Designing a nanobody against the basic strand face of bacterial bL17

The target was bL17, a protein of the bacterial large ribosomal subunit, where it sits against ribosomal RNA. The site is awkward for a binder: its strands carry many arginines and lysines, with a few greasy side chains set among them. A binder has to deal with dense positive charge while still finding some hydrophobic surface to cover. The starting point was a nanobody for which the model gave no trustworthy placement on the target, so its early contacts are unknown. Every structure and every binding outcome here was computed; nothing was measured. Residues are numbered sequentially along each chain as shown, not by an antibody scheme.

Target sequence: MRHRKKGRSLSRTASHRKATLRNMATSLFRHERIETTTAKAKELRPYAERLITMARRGDLHSRRLAARHVADREVLGKLFTDIAPRFQERPGGYTRILKLGHRKGDAAEMALIELVERTDA

Starting nanobody: QVQLQESGGGLVQAGGSLRLSCAASGSISGFNHLGWYRQAPGKLRELVAAILSGGFTYYADSVKGRFTISRDNAKNTVYLQMNSLKAEDTAVYYCNANNDGPKKNEEYWGQGTQVTVSS

Predicted complex (target, then binder):
């Protein structure tokens, strides 16, 4: 009775991972800097950068596509009217990752991911 | 290419203070992450403090209220003021400069400076 296979968690892990990415991207655009694991930060980077690229295009089609990923209406607006304009002269590389190290022994490595062009409150 | 050189480490009694300096061989104004990491024997390297883009600062919970990171762009130097030192602060402290970008992954580390806190 030591172990059971994690079949259910594998299926839920894929669905949960997609929801987590959408939530993290929304949080990144809201706060412009978030803390997460290094693995999640590396996964989030291309996802968030694609959304910024959509927002730089600025057309209705791009806005509808981005809305599937950023459900928060205020954050979606911020992405298109505030964040994306900062990057019009930059062909890519809208985020950066700072590794924080491991806080509790063998715990997963933590990282900060942030927008390279930020407004700091 | 930038070189980082730490100084200011040494032996200090618990409750004492030290100020670490990290001198860069070139401009640090172009780097958006400047930080101090530490590594104690047998432990993993951990972030202690960082200056991020926009001047935002980050501190590990274990050092909040005791350590202060600052920078002087004119001198290309980053500082870590360490007050109320404890034995658990004993480690090698490393300066780090990072400018992670789309076609550029610049990360530089210093050689490290030993801080030893005696009880």
């Amino acid at each position: 009775m030591r172990h059971r296979k994690k079949g259910r968690s594998l299926s839920r892990t894929a669905s949960h991972r997609k929801a987590t990415l959408r939530n993290m991207a929304t949080s990144l655009f809201r706060h412009e800097r978030i803390e997460t694991t290094t693995a999640k930060a590396k996964e989030l980077r291309p996802y968030a950068e694609r959304l910024i690229t959509m927002a730089r295009r600025g057309d209705l089609h791009s806005r509808r596509l981005a809305a599937r990923h950023v459900a928060d209406r205020e954050v979606l607006g911020k992405l298109f009217t505030d964040i994306a304009p900062r990057f019009q002269e930059r062909p890519g590389g809208y985020t950066r990752i700072l590794k924080l190290g491991h806080r509790k022994g063998d715990a997963a490595e933590m990282a900060l991911i942030e927008l390279v062009e930020r407004t700091d409150a | 290419q930038v070189q980082l050189q730490e100084s200011g480490g040494g032996l200090v009694q618990a409750g004492g203070s030290l100020r670490l300096s990290c001198a860069a061989s070139g401009s640090i104004s172009g780097f958006n992450h400047l930080g101090w990491y530490r590594q104690a024997p047998g432990k993993l390297r951990e972030l202690v403090a960082a200056i991020l883009s926009g001047g935002f600062t980050y501190y590990a919970d274990s050092v909040k209220g005791r350590f202060t990171i600052s920078r002087d762009n004119a001198k290309n130097t980053v500082y870590l003021q360490m007050n109320s030192l404890k034995a658990e602060d004993t480690a090698v402290y490393y300066c780090n400069a990072n400018n992670d970008g789309p076609k550029k992954n610049e990360e530089y580390w210093g050689q490290g400076t030993q801080v030893t806190v005696s009880s």

Trial 1 made three substitutions in the binder's CDR2 loop, A50V/G54A/F56L, all modest changes in the size or shape of nonpolar residues. What the old residues touched could not be said. For A50V/G54A/F56L, the predicted direction of binding to the target was downward, so the starting design remained the baseline. The new residues had no reliable placement either, and the contacts offer no explanation.

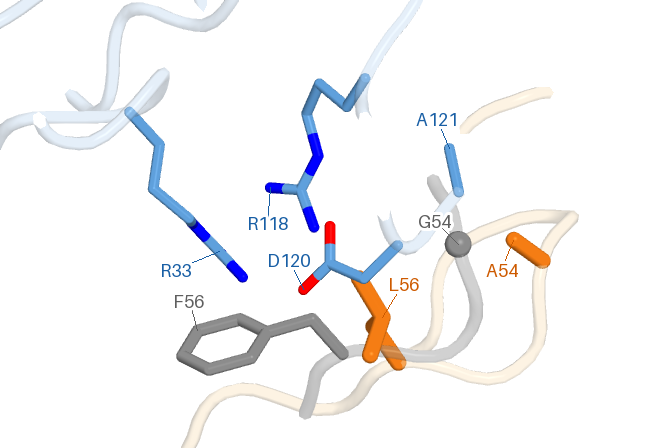
Close-up of F56L and G54A, with the old side chains gray, the new ones orange and target residues R33, R118, D120 and A121 blue. Each close-up shows one of several predicted models, with close polar atoms joined by dashes; the discussion ignores those that don't recur across predictions.

Trial 2 stayed in CDR2 with S53D/Y58L, which put an acid in place of a small polar residue and an aliphatic side chain in place of an aromatic one. The old contacts were again unknown. Per the model, S53D/Y58L probably lowered affinity for the target, and the baseline stood. With no dependable pose, neither substitution could be singled out.

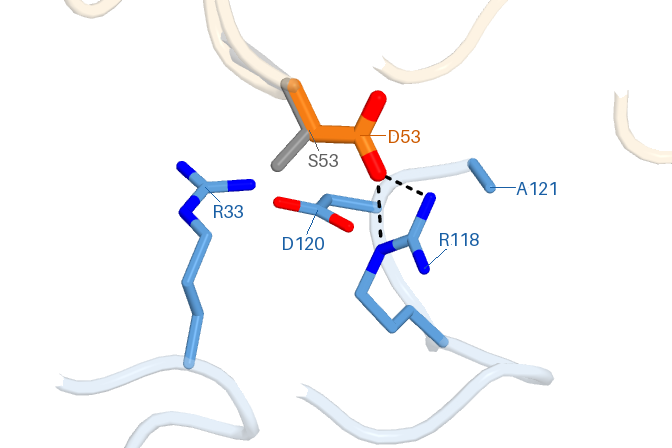
Close-up of S53D, the old binder laid onto the new pose, with target residues R33, R118, D120 and A121.

Trial 3 was a single substitution in CDR3, N98K, exchanging a neutral polar residue for a positively charged one. N98 had no known partner. N98K yielded a binder predicted to grip the target less firmly than the baseline, which was kept. No contacts were resolved, but adding positive charge opposite a basic surface may well have been unfavorable.

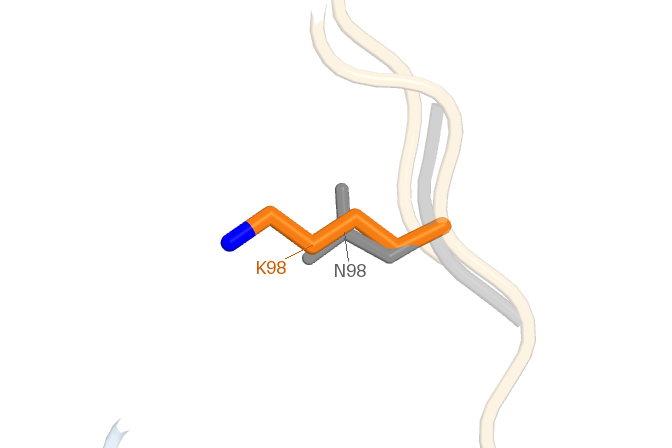
Close-up of N98K, the old binder laid onto the new pose, with no target residue close enough to be drawn.

Trial 4 combined L52F/F56N in CDR2 with G101T in CDR3. None of the three old residues had a contact that could be trusted. L52F/F56N/G101T was flagged as probably tighter than the baseline, and all three substitutions were carried forward. The binder now had a usable predicted pose: F52 lay against the target's R96 and L98, N56 just reached R96, and T101 held nothing consistently. An aromatic ring can suit both an arginine and a leucine, which may have helped, though the trial did not separate the three changes.

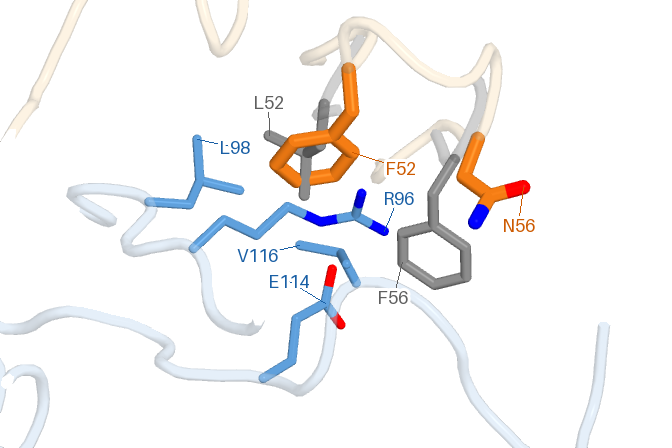
Close-up of L52F and F56N, the old binder laid onto the new pose, with target residues R96, L98, E114 and V116.

Trial 5 tested P102L in CDR3. P102 had made no lasting contact with the target. The binder with P102L was expected to bind more avidly than the baseline, and it became the new one. L102 nestled against the target's R45, P46 and E49, so the likely gain was nonpolar contact where there had been none.

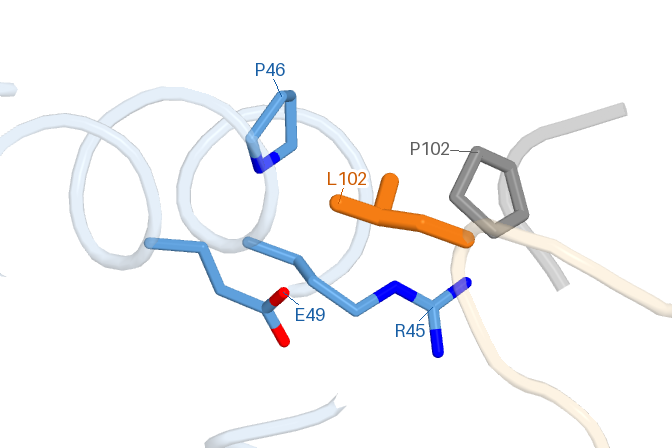
Close-up of P102L with target residues R45, P46 and E49.

Trial 6 brought together S53F/N56T in CDR2 and L102I in CDR3. In the baseline, S53 grazed R96, N56 rested on A121, and L102 covered R45, P46 and E49. S53F/N56T/L102I tended to worsen binding in the prediction, so the baseline was unchanged. F53 found R118, T56 only skimmed R96 and E117, and I102 kept all three of leucine's neighbors. These contacts do not account for the loss.

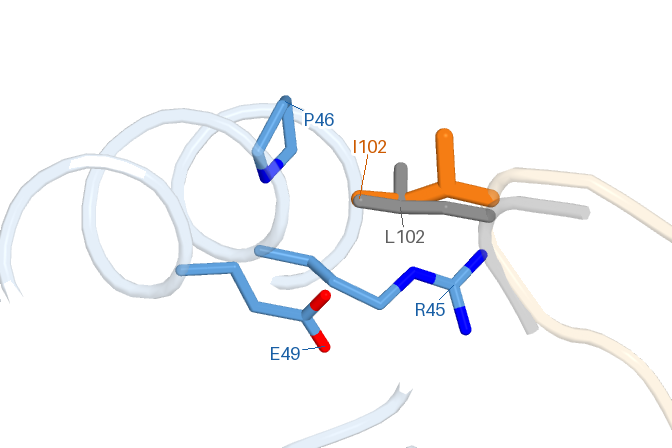
Close-up of L102I with target residues R45, P46 and E49.

Trial 7 changed one CDR3 residue, D100Q. D100 had formed a salt bridge with the target's R45, and its backbone hydrogen-bonded to the same arginine. For D100Q, the predicted direction of binding was steeply downward, and the baseline stayed. The reliable pose vanished altogether. Glutamine is similar in polarity but carries no charge, so the missing salt bridge is the probable cause.

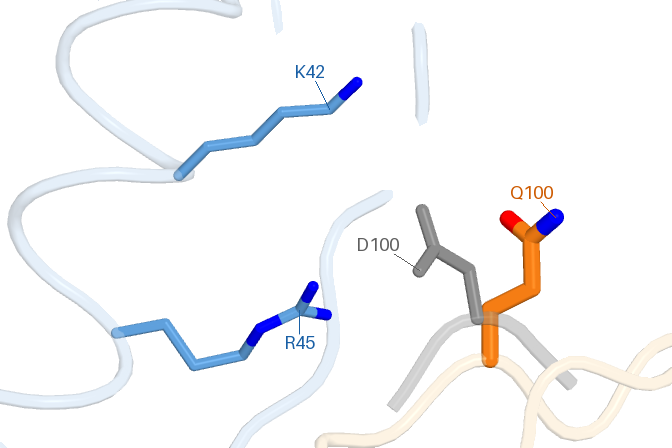
Close-up of D100Q with target residues K42 and R45.

Trial 8 paired F52Y in CDR2 with K103Y in CDR3. F52 had been lying against R96, L98 and E114, while K103 made only marginal contact with P91. Per the model, F52Y/K103Y probably boosted affinity for the target, and both tyrosines entered the baseline. Y52 stayed on R96 and hydrogen-bonded to E114; Y103 had no stable partner. The new hydrogen bond may have contributed, as may the removal of a positive charge at position 103.

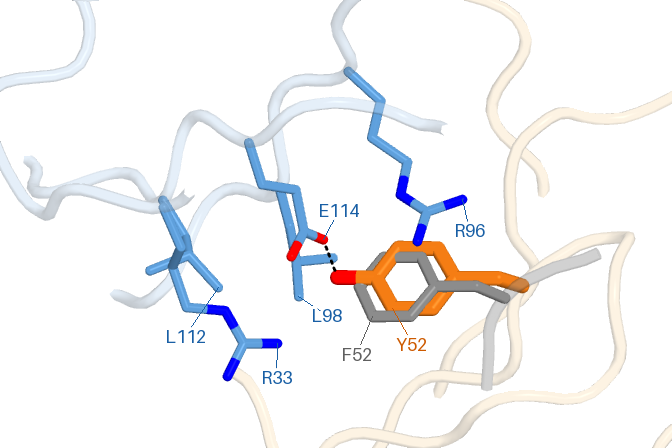
Close-up of F52Y with target residues R33, R96, L98, L112 and E114.

Trial 9 altered three CDR2 residues, Y52F/S53N/Y58K. Y52 held R96 and E114 as just described, S53 had no settled contact, and Y58 covered the target's L98, L100 and L112. Y52F/S53N/Y58K yielded a binder predicted to grip the target far less firmly than the baseline, which was retained. F52 kept only L98, N53 gained nothing, and K58 was left with L100 alone. A charged lysine is a poor replacement for an aromatic ring over leucines, and that may explain much of the drop.

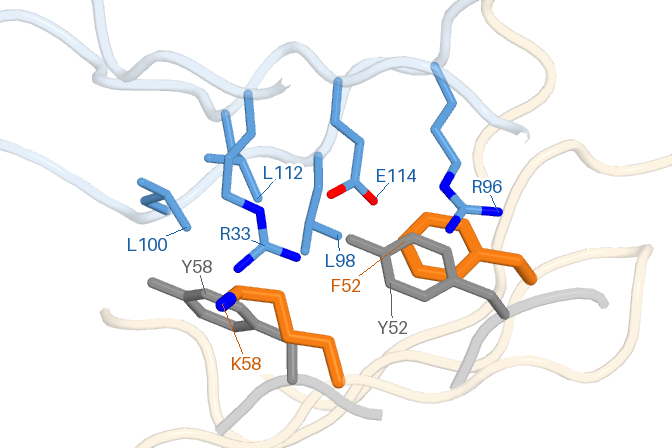
Close-up of Y52F and Y58K with target residues R33, R96, L98, L100, L112 and E114.

Trial 10 joined H33Y in CDR1, Y52F in CDR2 and D100Q in CDR3. H33 had leaned on L98, Y52 had its contacts with R96 and E114, and D100 its salt bridge and backbone hydrogen bond to R45. H33Y/Y52F/D100Q was flagged as probably far looser than the baseline, which remained in place. No dependable pose survived. Loss of the acid at 100 is a plausible reason, given the earlier single substitution there, but this trial did not isolate it.

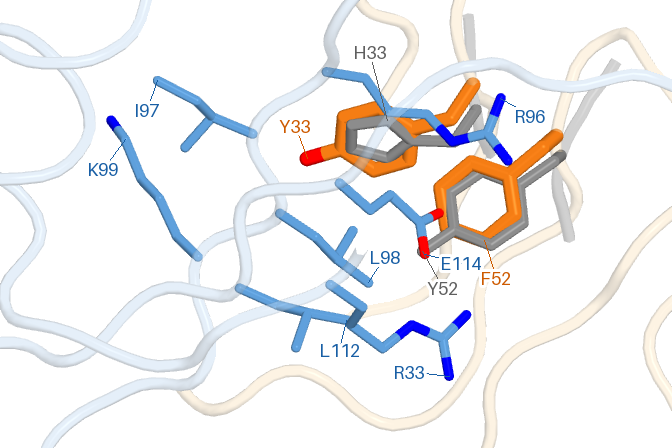
Close-up of Y52F and H33Y with target residues R33, R96, I97, L98, K99, L112 and E114.

Trial 11 combined Y52D in CDR2 with T101Q/L102W in CDR3. Y52 still touched R96 and E114, T101 came just within reach of R45, and L102 sat on R45, P46 and E49. The binder with Y52D/T101Q/L102W was expected to bind far less avidly than the baseline, so nothing was carried forward. The confident placement was gone. Swapping a ring for a small acid beside E114 could have hurt, but the three changes cannot be told apart.

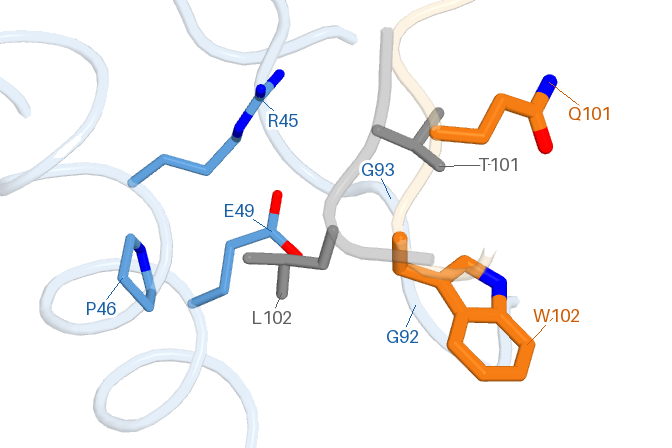
Close-up of L102W and T101Q, the variant laid onto the earlier design's pose, with target residues R45, P46, E49, G92 and G93.

Trial 12 made H33Y in CDR1 and Y52F/G54D in CDR2. H33 rested on L98, Y52 was engaged with R96 and E114, and G54 had no steady contact. H33Y/Y52F/G54D tended to improve binding in the prediction, and the trio joined the baseline. Y33 kept L98 and added a hydrogen bond to the backbone of K99, F52 covered R96 and L98, and D54 formed a salt bridge with R96. The T101 backbone also hydrogen-bonded to R45, while L102 let go of E49. The new acid facing an arginine is a likely contributor, not a proven one.

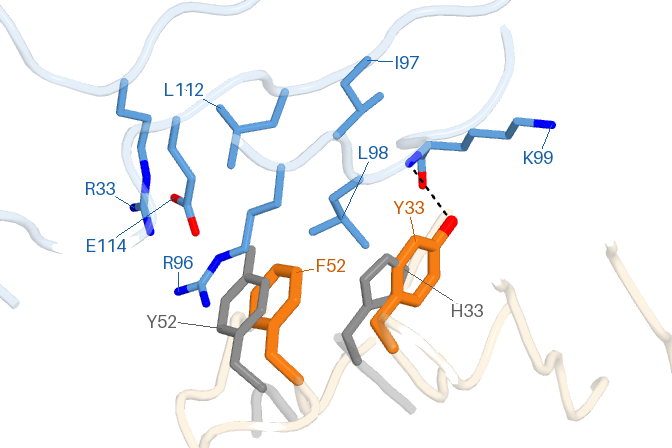
Close-up of Y52F and H33Y with target residues R33, R96, I97, L98, K99, L112 and E114.

Trial 13 tested E107D alone, one acid for a shorter one in CDR3. E107 had a salt bridge with the target's K99. For E107D, the predicted direction of binding was neither up nor down, and the baseline was left as it was. D107 preserved the salt bridge, although the T101 backbone lost its hydrogen bond to R45. Keeping the negative charge probably mattered more than side-chain length.

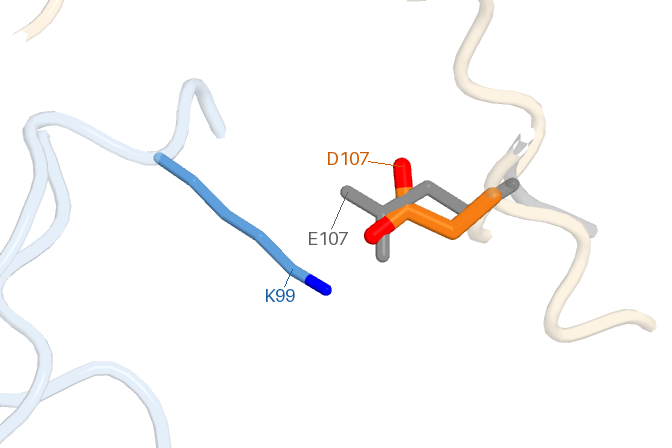
Close-up of E107D with target residue K99.

Trial 14 paired D54Q in CDR2 with T101D in CDR3. D54 had its salt bridge with R96, and the T101 backbone its hydrogen bond to R45. Per the model, D54Q/T101D probably lowered affinity for the target, and the baseline held. Q54 merely grazed R90 and R96, D101 was only loosely near R45, and L102 came away from R45. Losing the charge pair at R96 is a reasonable partial explanation.

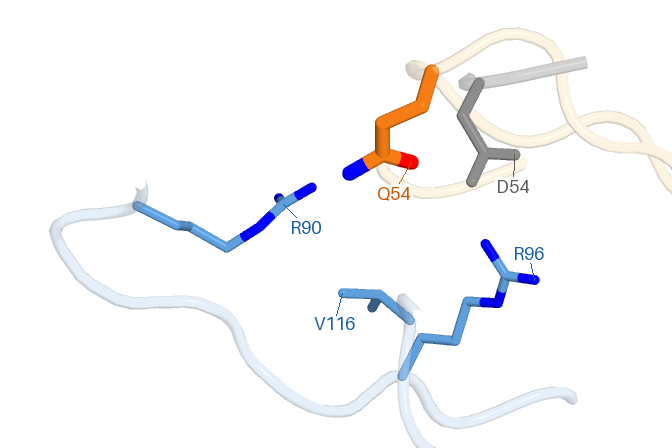
Close-up of D54Q with target residues R90, R96 and V116.

Trial 15 changed two CDR2 residues, F52L/D54W. F52 covered R96 and L98, and D54 was paired with R96. F52L/D54W yielded a binder predicted to grip the target far less firmly than the baseline, which was kept. The whole pose moved: L52 turned to R33 and L112, W54 to E32, R33 and R118, and Y33 exchanged the K99 backbone for E114. A50 and Y58 both left L98. Bulk in place of an acid may have forced the shift.

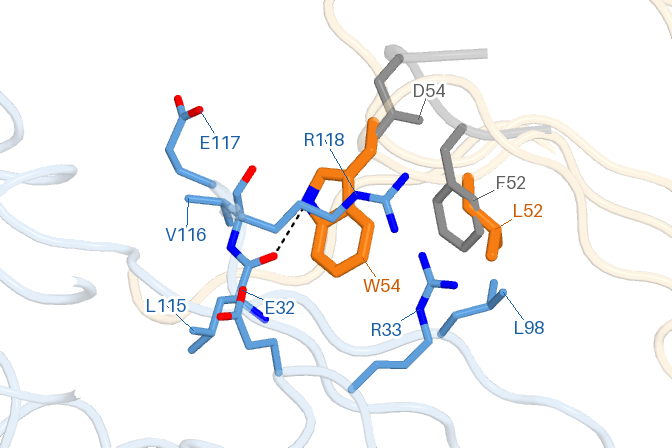
Close-up of D54W and F52L, the old binder laid onto the new pose, with target residues E32, R33, L98, L115, V116, E117 and R118.

Trial 16 made D100Q/K104Y in CDR3. D100 held R45 through a salt bridge and a backbone hydrogen bond, while K104 had no regular contact. D100Q/K104Y was flagged as probably much looser than the baseline, which did not change. Q100 kept the backbone hydrogen bond but not the salt bridge, and Y104 touched nothing lasting. The lost charge pair again looks like the likeliest cause.

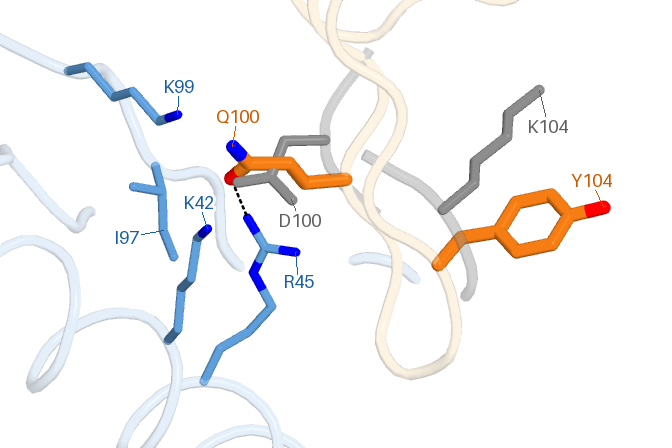
Close-up of D100Q and K104Y with target residues K42, R45, I97 and K99.

Trial 17 made N105D/E107D in CDR3. N105 had only brushed K42, and E107 was paired with K99. The binder with N105D/E107D was expected to bind more avidly than the baseline, and both substitutions were adopted. D105 settled on K42 and formed salt bridges with K42 and K99, while D107 kept its own with K99. N32 gained a hydrogen bond to the backbone of I97, and the D100 backbone lost its bond to R45. Since E107D alone had been neutral, the second acid at 105 probably made the difference.

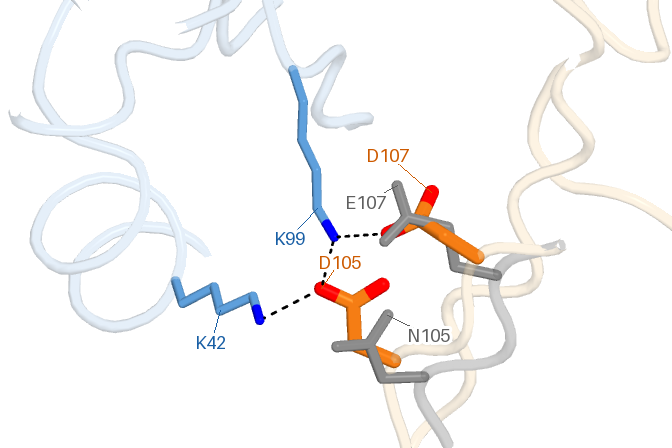
Close-up of N105D and E107D with target residues K42 and K99.

That last binder was the best of the series, predicted to be far better than the start. It carried H33Y, L52F, G54D, F56N, G101T, P102L, K103Y, N105D and E107D.

Final nanobody: QVQLQESGGGLVQAGGSLRLSCAASGSISGFNYLGWYRQAPGKLRELVAAIFSDGNTYYADSVKGRFTISRDNAKNTVYLQMNSLKAEDTAVYYCNANNDTLYKDEDYWGQGTQVTVSS

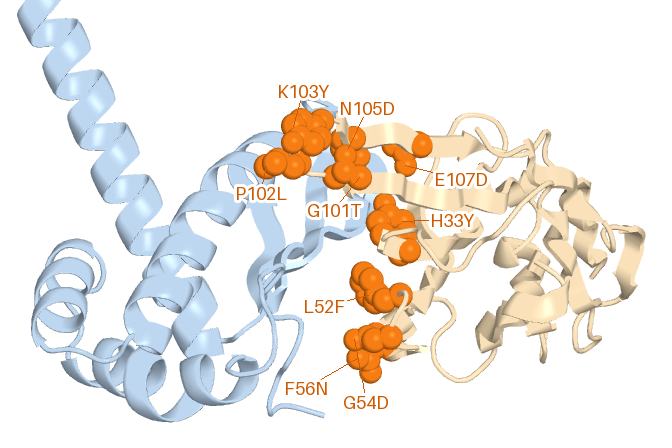
The whole final complex, with the target pale blue, the binder pale orange and the side chains that differ from the start shown as orange spheres.

Taken together, the predictions favored a binder that set acids against the target's basic residues and kept its greasy and aromatic side chains for the leucines between them. D100 against R45 had the firmest support, since glutamine there failed alone and in both combinations. D54 facing R96 and D105 facing K42 and K99 also looked valuable, and at 107 either acid served K99 equally well. Acids were not welcome everywhere: S53D, Y52D and T101D all appeared in losing combinations.

For the hydrophobic part, position 52 favored an aromatic residue over R96 and L98, with no clear choice between phenylalanine and tyrosine. Y58 covered L98, L100 and L112, and both leucine and lysine there came with losses. Y33 and A50 added contact with L98, as did L47 in the framework, which also paired backbone to backbone with L100. Leucine at 102 was the best supported choice there, while isoleucine and tryptophan were tried only alongside other changes. The predictions advise against giving up the acids at 54 or 100, putting a lysine at 58 or 98, or placing a bulky tryptophan at 54.